The target is a glyoxalase from an unclassified Clostridium, and the sequence used here may be just one domain of the protein. The site is a set of strands and loops, with a short helical stretch alongside.

Target sequence: MKLRNVLIVVKDIEQSKKYYHDLFGLEMLLDNGENMILSEGLVLQEEECWKDFLQGDVLPRNNHSELYFEEAEIERFVDKLERLYPETEYVNPLTTHSWGQKVIRFYDLDGNLIEVGTPA

The binder is a helical miniprotein of 91 residues, which begins as: QPQYSEAYLLRRMAELRAQILAKAEAYARTGDERLMRQIKALHAEFRDLMKEWAAQQGISKGKTSMMLLHEQRVIVNIMTSEEYREAERQQ

Backbone model:
């Protein structure tokens, strides 16, 4: 068994494509309009089609999962994040754990939780 | 715009799918970015035909998007397959 995809729900596929490319360098592989597979197995799913398929609601900022990205140059990443997306809602600012790892947590454009941390 | 028959849509989608999968296999072996561009173009046509067919069948937009995601997963799994790259290196 392999974990092939993680699907996140977004209001605007093209905005989210740009967001994940700008911040994490993810590339679009295939585009269905209402969903899109990016590199690293991330799927962007348009919210209204998702609600229609599930016959249910989407709950932003529910904190039931997080995407984790690894970045050695995390200070440079934070500078980029603040420059490109100054309206970002942070869960915690750039923080150094007692073991030395640096981490930051924030929401994407749609309230999906992201953590970025140094390799070690 | 003229309506396409279901028979035409199914046949054309099958033809496109076969081409996409063959090119996805070739892309997995070679990494040739021209194949990636060809796959994207063929997939865009396939996607549009599937949406037309699904609309003719009364299939919801939500369900149609999941059917398309399934096809996309098949394509991407082939394009990124280590099995094809490994088999090519052993030949």
């Amino acid at each position: 068994m392999k974990l092939r995809n993680v699907l996140i729900v977004v209001k605007d596929i093209e905005q989210s494509k740009k967001y994940y490319h700008d911040l994490f360098g993810l590339e679009m592989l295939l585009d269905n309009g209402e969903n899109m597979i990016l590199s690293e197995g991330l799927v962007l799913q348009e919210e209204e089609c998702w609600k229609d398929f599930l016959q249910g609601d989407v709950l932003p900022r529910n904190n039931h999962s997080e995407l984790y990205f690894e970045e050695a140059e995390i200070e440079r990443f934070v500078d980029k994040l603040e420059r490109l997306y100054p309206e970002t809602e942070y869960v915690n600012p750039l923080t150094t754990h007692s073991w030395g790892q640096k981490v930051i947590r924030f929401y994407d454009l749609d309230g999906n939780l992201i953590e970025v941390g140094t390799p070690a | 715009q003229p309506q396409y028959s279901e028979a035409y849509l199914l046949r054309r989608m099958a033809e496109l799918r076969a081409q996409i999968l063959a090119k996805a296999e070739a892309y997995a072996r070679t990494g040739d970015e021209r194949l990636m561009r060809q796959i994207k173009a063929l997939h865009a046509e396939f996607r549009d035909l599937m949406k037309e067919w699904a609309a003719q069948q009364g299939i919801s937009k939500g369900k149609t998007s999941m059917m398309l995601l399934h096809e996309q997963r098949v394509i991407v799994n082939i394009m990124t397959s280590e099995e094809y790259r490994e088999a090519e290196r052993q030949q």

All structures and binding outcomes described here are computational estimates, and none has been measured.

The binder meets the target with its second and third helices. Along helix 2, K40, H43, R47 and K51 make polar contacts with the target segment from M28 to E34. On helix 3, M66 rests against the target's aromatic W50 and F53, while L69, I75 and V76 cover hydrophobic strand residues, including target L30 and I37. Each step mutates the best binder so far, called the parent.

Step 1 makes R73P and V76L in helix 3, and predicted binding is about the same. R73 hydrogen-bonds to target N5, whereas proline only grazes target R4 and N5. Leucine at 76 keeps valine's contacts with target L30 and I37 but loses L29. Elsewhere, binder N77 gains a hydrogen bond to target R4, while binder L68 and Q72 give up bonds to target N32 and L30, respectively. Proline usually strains a helix, and the contacts do not explain why it is tolerated here. The starting design remains the parent.

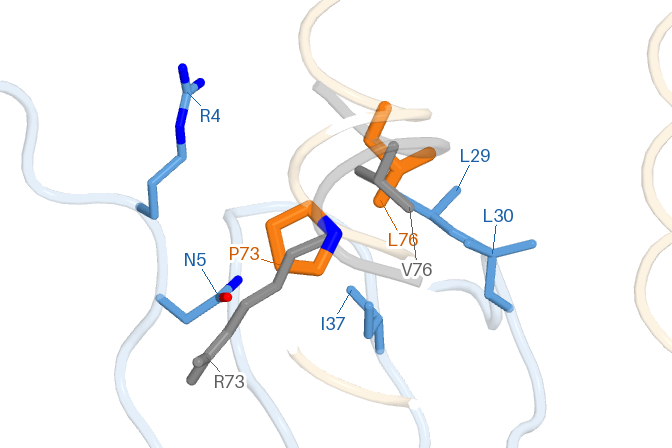
R73P and V76L beside target R4, N5, L29, L30 and I37, with old side chains in gray, new ones in orange and target residues in blue. The close-ups each come from a single predicted structure, whose polar contacts are dashed; only those that persist from model to model count as bonds in the text.

Step 2 pairs I39M in helix 2 with S65D in helix 3, and predicted binding is weaker. Methionine settles against target L30, which isoleucine hardly reaches. Aspartate keeps serine's backbone hydrogen bond to target N35 and adds a bond to target Q45, but it also brings a negative charge close to target E34. That repulsion may outweigh the new contacts, though the two mutations are not tested separately. Neither is kept.

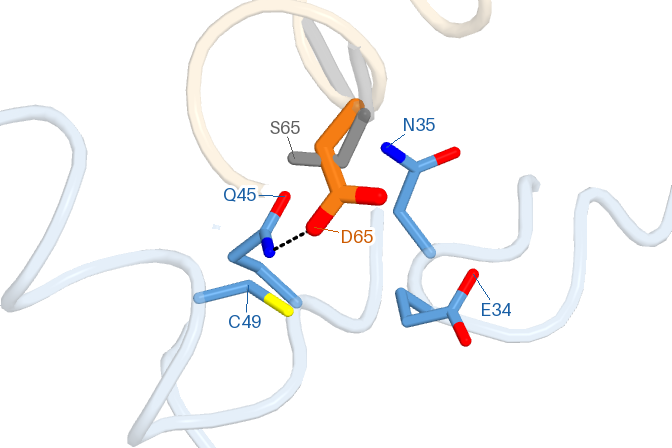
S65D among target E34, N35, Q45 and C49.

With G62D and L68F, both in helix 3, step 3 gives weaker predicted binding. Aspartate lies against target D52 and F53, but glycine's backbone hydrogen bond to D52 is gone. Phenylalanine likewise touches target N32 without the backbone hydrogen bond that L68 makes there. Either loss could matter, and the parent stays.

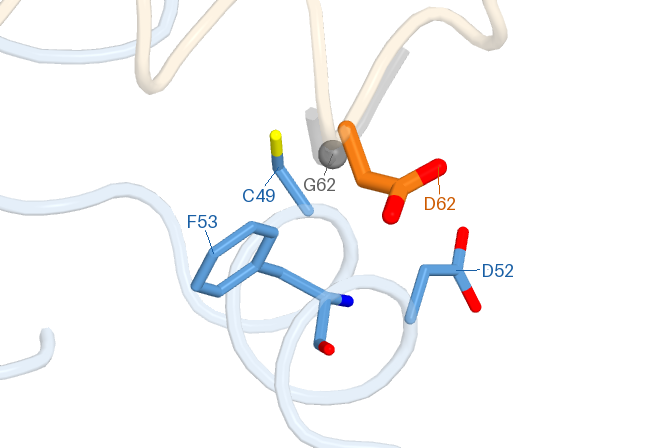
G62D next to target C49, D52 and F53.

Step 4 introduces H43Y in helix 2 and K63W in helix 3, and predicted binding is stronger. Tyrosine preserves histidine's contact with target L30 and its hydrogen bond to target N32, and also packs against N32. K63 only brushes target D52 and F53, whereas tryptophan lies against F53. Both larger rings plausibly help by covering more target surface, although this step cannot divide the credit. The double mutant becomes the parent.

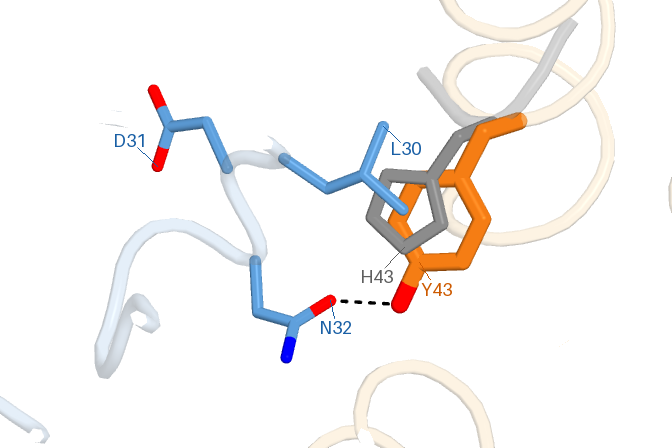
H43Y with target L30, D31 and N32.

In step 5, Y43R and L68A make predicted binding much weaker. Arginine still hydrogen-bonds to target N32 but lacks the ring's packing against target L30 and N32. Alanine touches N32 without leucine's backbone hydrogen bond, and binder K51 loses its bond to that residue too. The hold of both helices on this loop appears to loosen, and the pair is dropped.

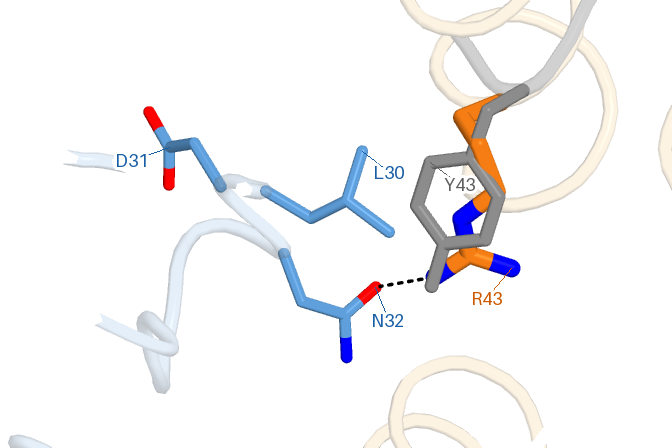
Y43R beside target L30, D31 and N32.

Step 6 tries L69H in helix 3 with E83D in helix 4, and predicted binding weakens. L69 sits on target N35, I37 and V43. Histidine gains a hydrogen bond to N35 but leaves I37, and binder S65 loses its own bond to N35. Position 83 has no lasting contact with the target in either form, so the likelier cause is a polar ring on a largely hydrophobic patch. The parent is unchanged.

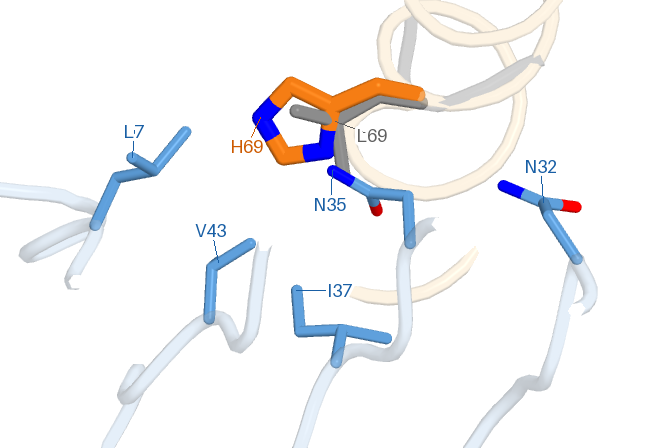
L69H among target L7, N32, N35, I37 and V43.

Step 7 makes K40Q alone, in helix 2, with little change in predicted binding. In this parent the lysine only skims target L29 and L30, while glutamine hydrogen-bonds to the backbone of target M28 and L29. Elsewhere, binder S60 and G62 lose hydrogen bonds to target D52, which may cancel the gain. The parent keeps its lysine.

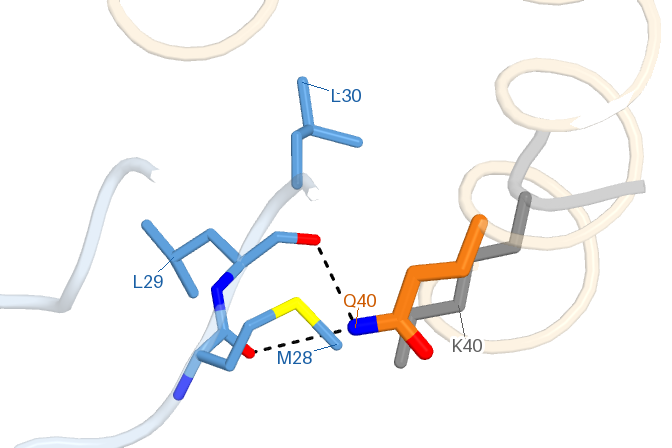
K40Q alongside target M28, L29 and L30.

Step 8 combines the reversion W63K with Q72K, both in helix 3, and predicted binding is weaker. Lysine at 63 gives up nearly all of tryptophan's contact with target F53. At 72, glutamine's hydrogen bonds to the backbone of target L30 and I37 give way to lysine's bonds with target N32 and N35, and binder Y43 loses its bond to N32. Lost aromatic packing and rearranged hydrogen bonding are both plausible causes. Neither mutation is retained.

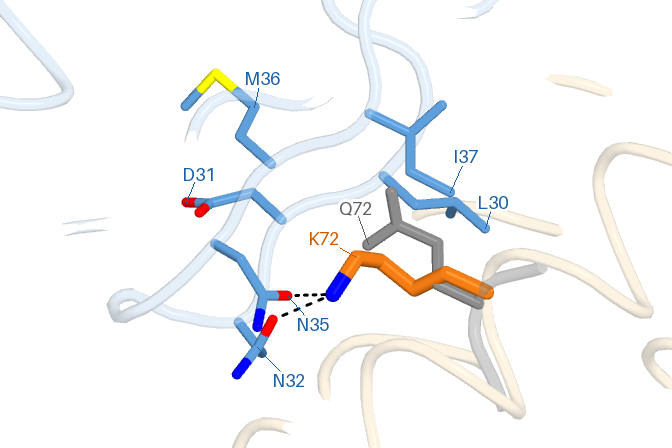
Q72K with target L30, D31, N32, N35, M36 and I37.

Step 9 brings R47F to helix 2 and L68Y to helix 3, and predicted binding is far weaker. R47 hydrogen-bonds to the backbone of target D31 and lies along N32. Phenylalanine's side chain cannot donate that bond and meets target E34 instead. Tyrosine at 68 leaves target N32 for I37, and binder Y43 comes off target L30. The binder seems to shift as both positions release N32, and the parent stands.

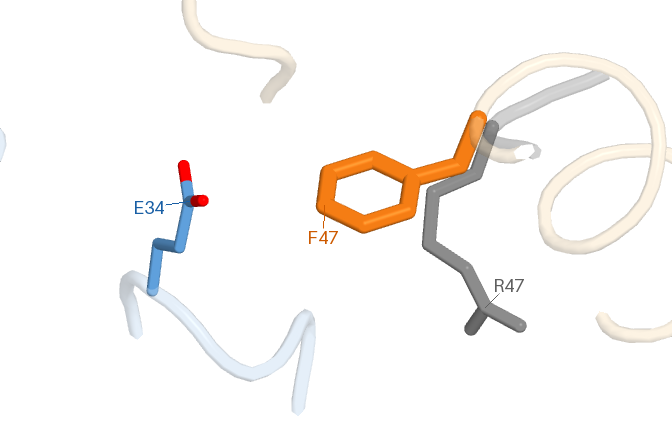
R47F near target E34, with the old binder laid onto the new pose.

Step 10 tests I75F in helix 3, and predicted binding holds level. Either side chain rests on target L30, and the larger ring finds no additional partner. This suggests that isoleucine already supplies the hydrophobic contact available here, and it stays.

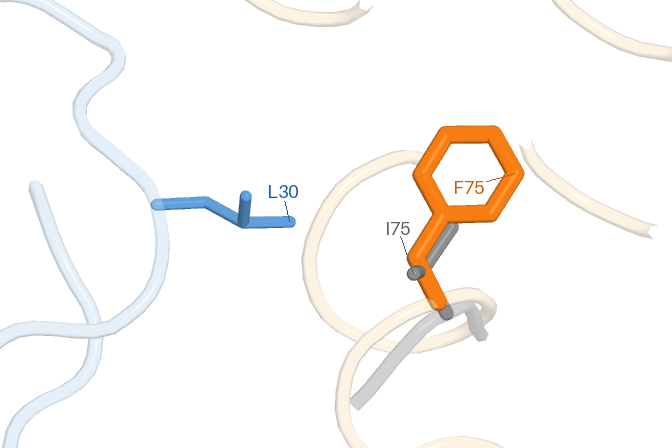
I75F against target L30.

In step 11, L68F on its own leaves predicted binding much weaker. As in step 3, phenylalanine touches target N32 but loses the backbone hydrogen bond. Binder Y43 also loses its bond to N32, and binder Q72 its bond to the backbone of target L30. A bulky ring probably disturbs the fit around the loop, which may also contribute to the outcomes of steps 3 and 9. Leucine is retained.

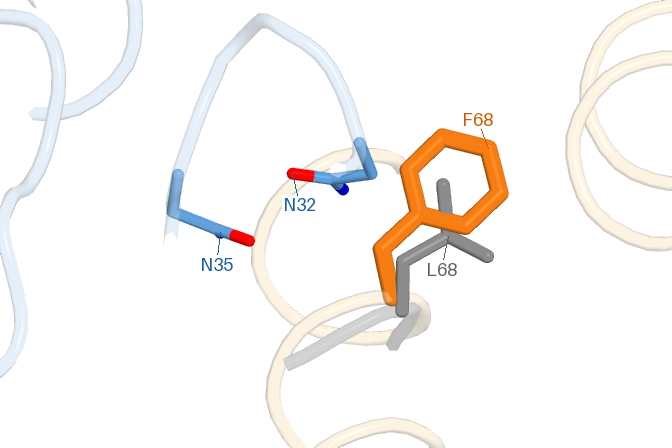
L68F beside target N32 and N35.

Step 12 changes neighbours in helix 3, S65K and M66H, and predicted binding is far weaker. In the parent, S65 makes a backbone hydrogen bond to target N35 and touches C49, while M66 nestles against target Q45, W50 and F53. The mutant cannot be placed reliably on the target, so its contacts are unknown. Crowding at 65 or lost hydrophobic packing at 66 could be responsible. Both mutations are discarded.

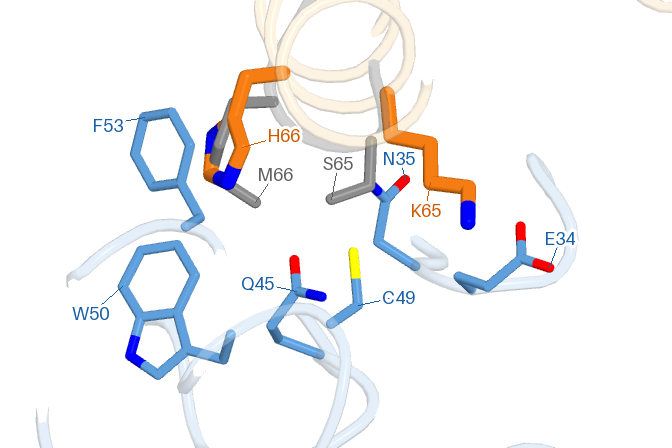
S65K and M66H with target E34, N35, Q45, C49, W50 and F53.

Step 13 makes Q72A, and predicted binding is stronger. Alanine gives up glutamine's hydrogen bonds to the backbone of target L30 and I37, along with its contact with M36, yet still packs against L30 and I37. A buried polar group must shed its water, and its hydrogen bonds do not always repay that cost. A small nonpolar side chain may therefore sit more comfortably between these hydrophobic residues. Q72A joins H43Y and K63W in the parent.

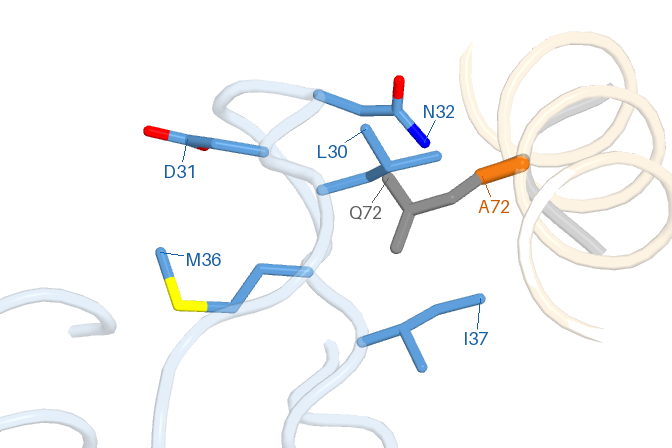
Q72A among target L30, D31, N32, M36 and I37.

With K51P in helix 2 and M66D in helix 3, step 14 gives much weaker predicted binding. K51 forms a salt bridge with target E34 and a hydrogen bond to the backbone of target N32, while M66 covers target W50 and F53. No trustworthy arrangement emerges for the mutant, so any explanation rests on chemistry. Proline removes the charge and may distort the helix, and aspartate is a poor partner for an aromatic patch. The parent is kept.

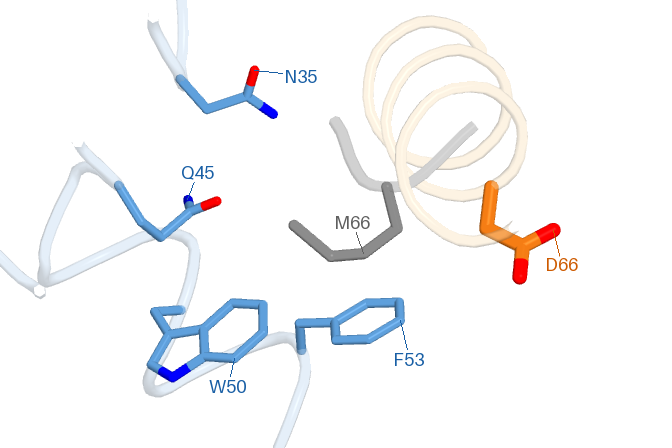
M66D with target N35, Q45, W50 and F53.

Step 15 pairs K51L with L68A, and predicted binding is weaker. Leucine at 51 makes no persistent contact, so the links to target E34 and N32 disappear. This time alanine at 68 preserves both the packing and the backbone hydrogen bond with target N32. That points to the lost lysine as the likelier cause, without clearing L68A. Neither goes forward.

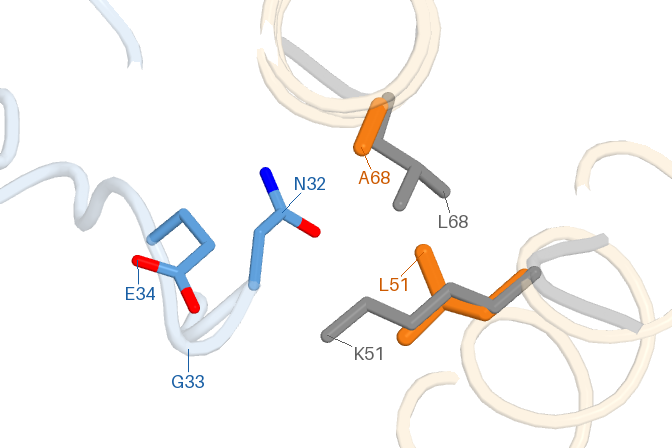
K51L and L68A near target N32, G33 and E34.

In step 16, G62P and I75F leave predicted binding essentially unchanged. In this parent G62 only grazes target C49, D52 and F53, and proline makes fuller contact with the latter two. Phenylalanine at 75 again takes isoleucine's place on target L30. The added contact brings no evident benefit, so the parent stays.

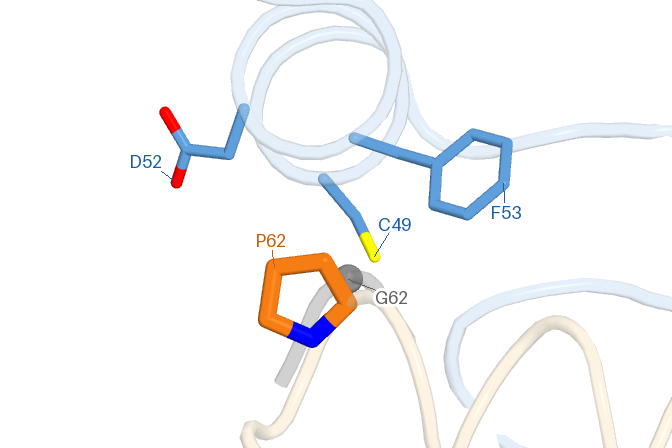
G62P beside target C49, D52 and F53.

Step 17 combines K40Q with R73Q, and predicted binding is stronger. Here K40 hydrogen-bonds to the backbone of target M28 and leans on L29, whereas glutamine bonds to the backbone of both. Q73 keeps arginine's hydrogen bond to target N5 and adds packing against target R4, N5 and I37. It also removes a positive charge near R4. Since K40Q alone is neutral in step 7, R73Q may matter more, but the parent differs and R73Q is never tested alone. Both are kept.

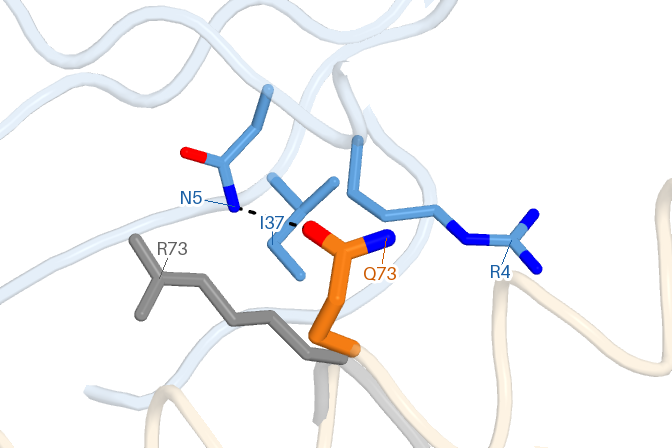
R73Q with target R4, N5 and I37.

The best design overall carries K40Q, H43Y, K63W, Q72A and R73Q. Its predicted binding is much stronger than that of the starting design, and its interface is modelled with confidence.

Final sequence: QPQYSEAYLLRRMAELRAQILAKAEAYARTGDERLMRQIQALYAEFRDLMKEWAAQQGISKGWTSMMLLHEAQVIVNIMTSEEYREAERQQ

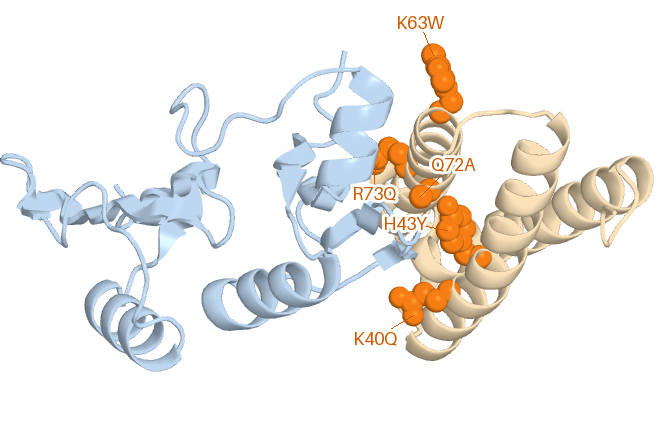
The whole final complex, with the target in pale blue, the binder in pale orange and the side chains that differ from the start as orange spheres.

For this target, the predictions favor a binder whose helix 2 offers hydrogen bonds along the target's M28 to E34 segment. That means tyrosine at 43 over target L30 and N32, arginine at 47 reaching the D31 backbone, and lysine at 51 pairing with E34. Position 40 accepts glutamine or lysine.

On helix 3, they favor nonpolar side chains of the appropriate size: tryptophan at 63 and methionine at 66 for the target's aromatic patch, leucine at 68 beside target N32, and leucine at 69 and a small alanine at 72 over the strands. Binder positions 75 and 76 tolerate some variation among hydrophobic residues, while serine at 65 and neutral glutamine at 73 suit their polar surroundings. The clearest thing to avoid is an aromatic ring at 68. Less certainly, since the evidence comes from paired mutations, the predictions also disfavor charge at 65, polar or charged side chains at 66 and 69, and giving up the contacts made by binder Y43, R47 and K51.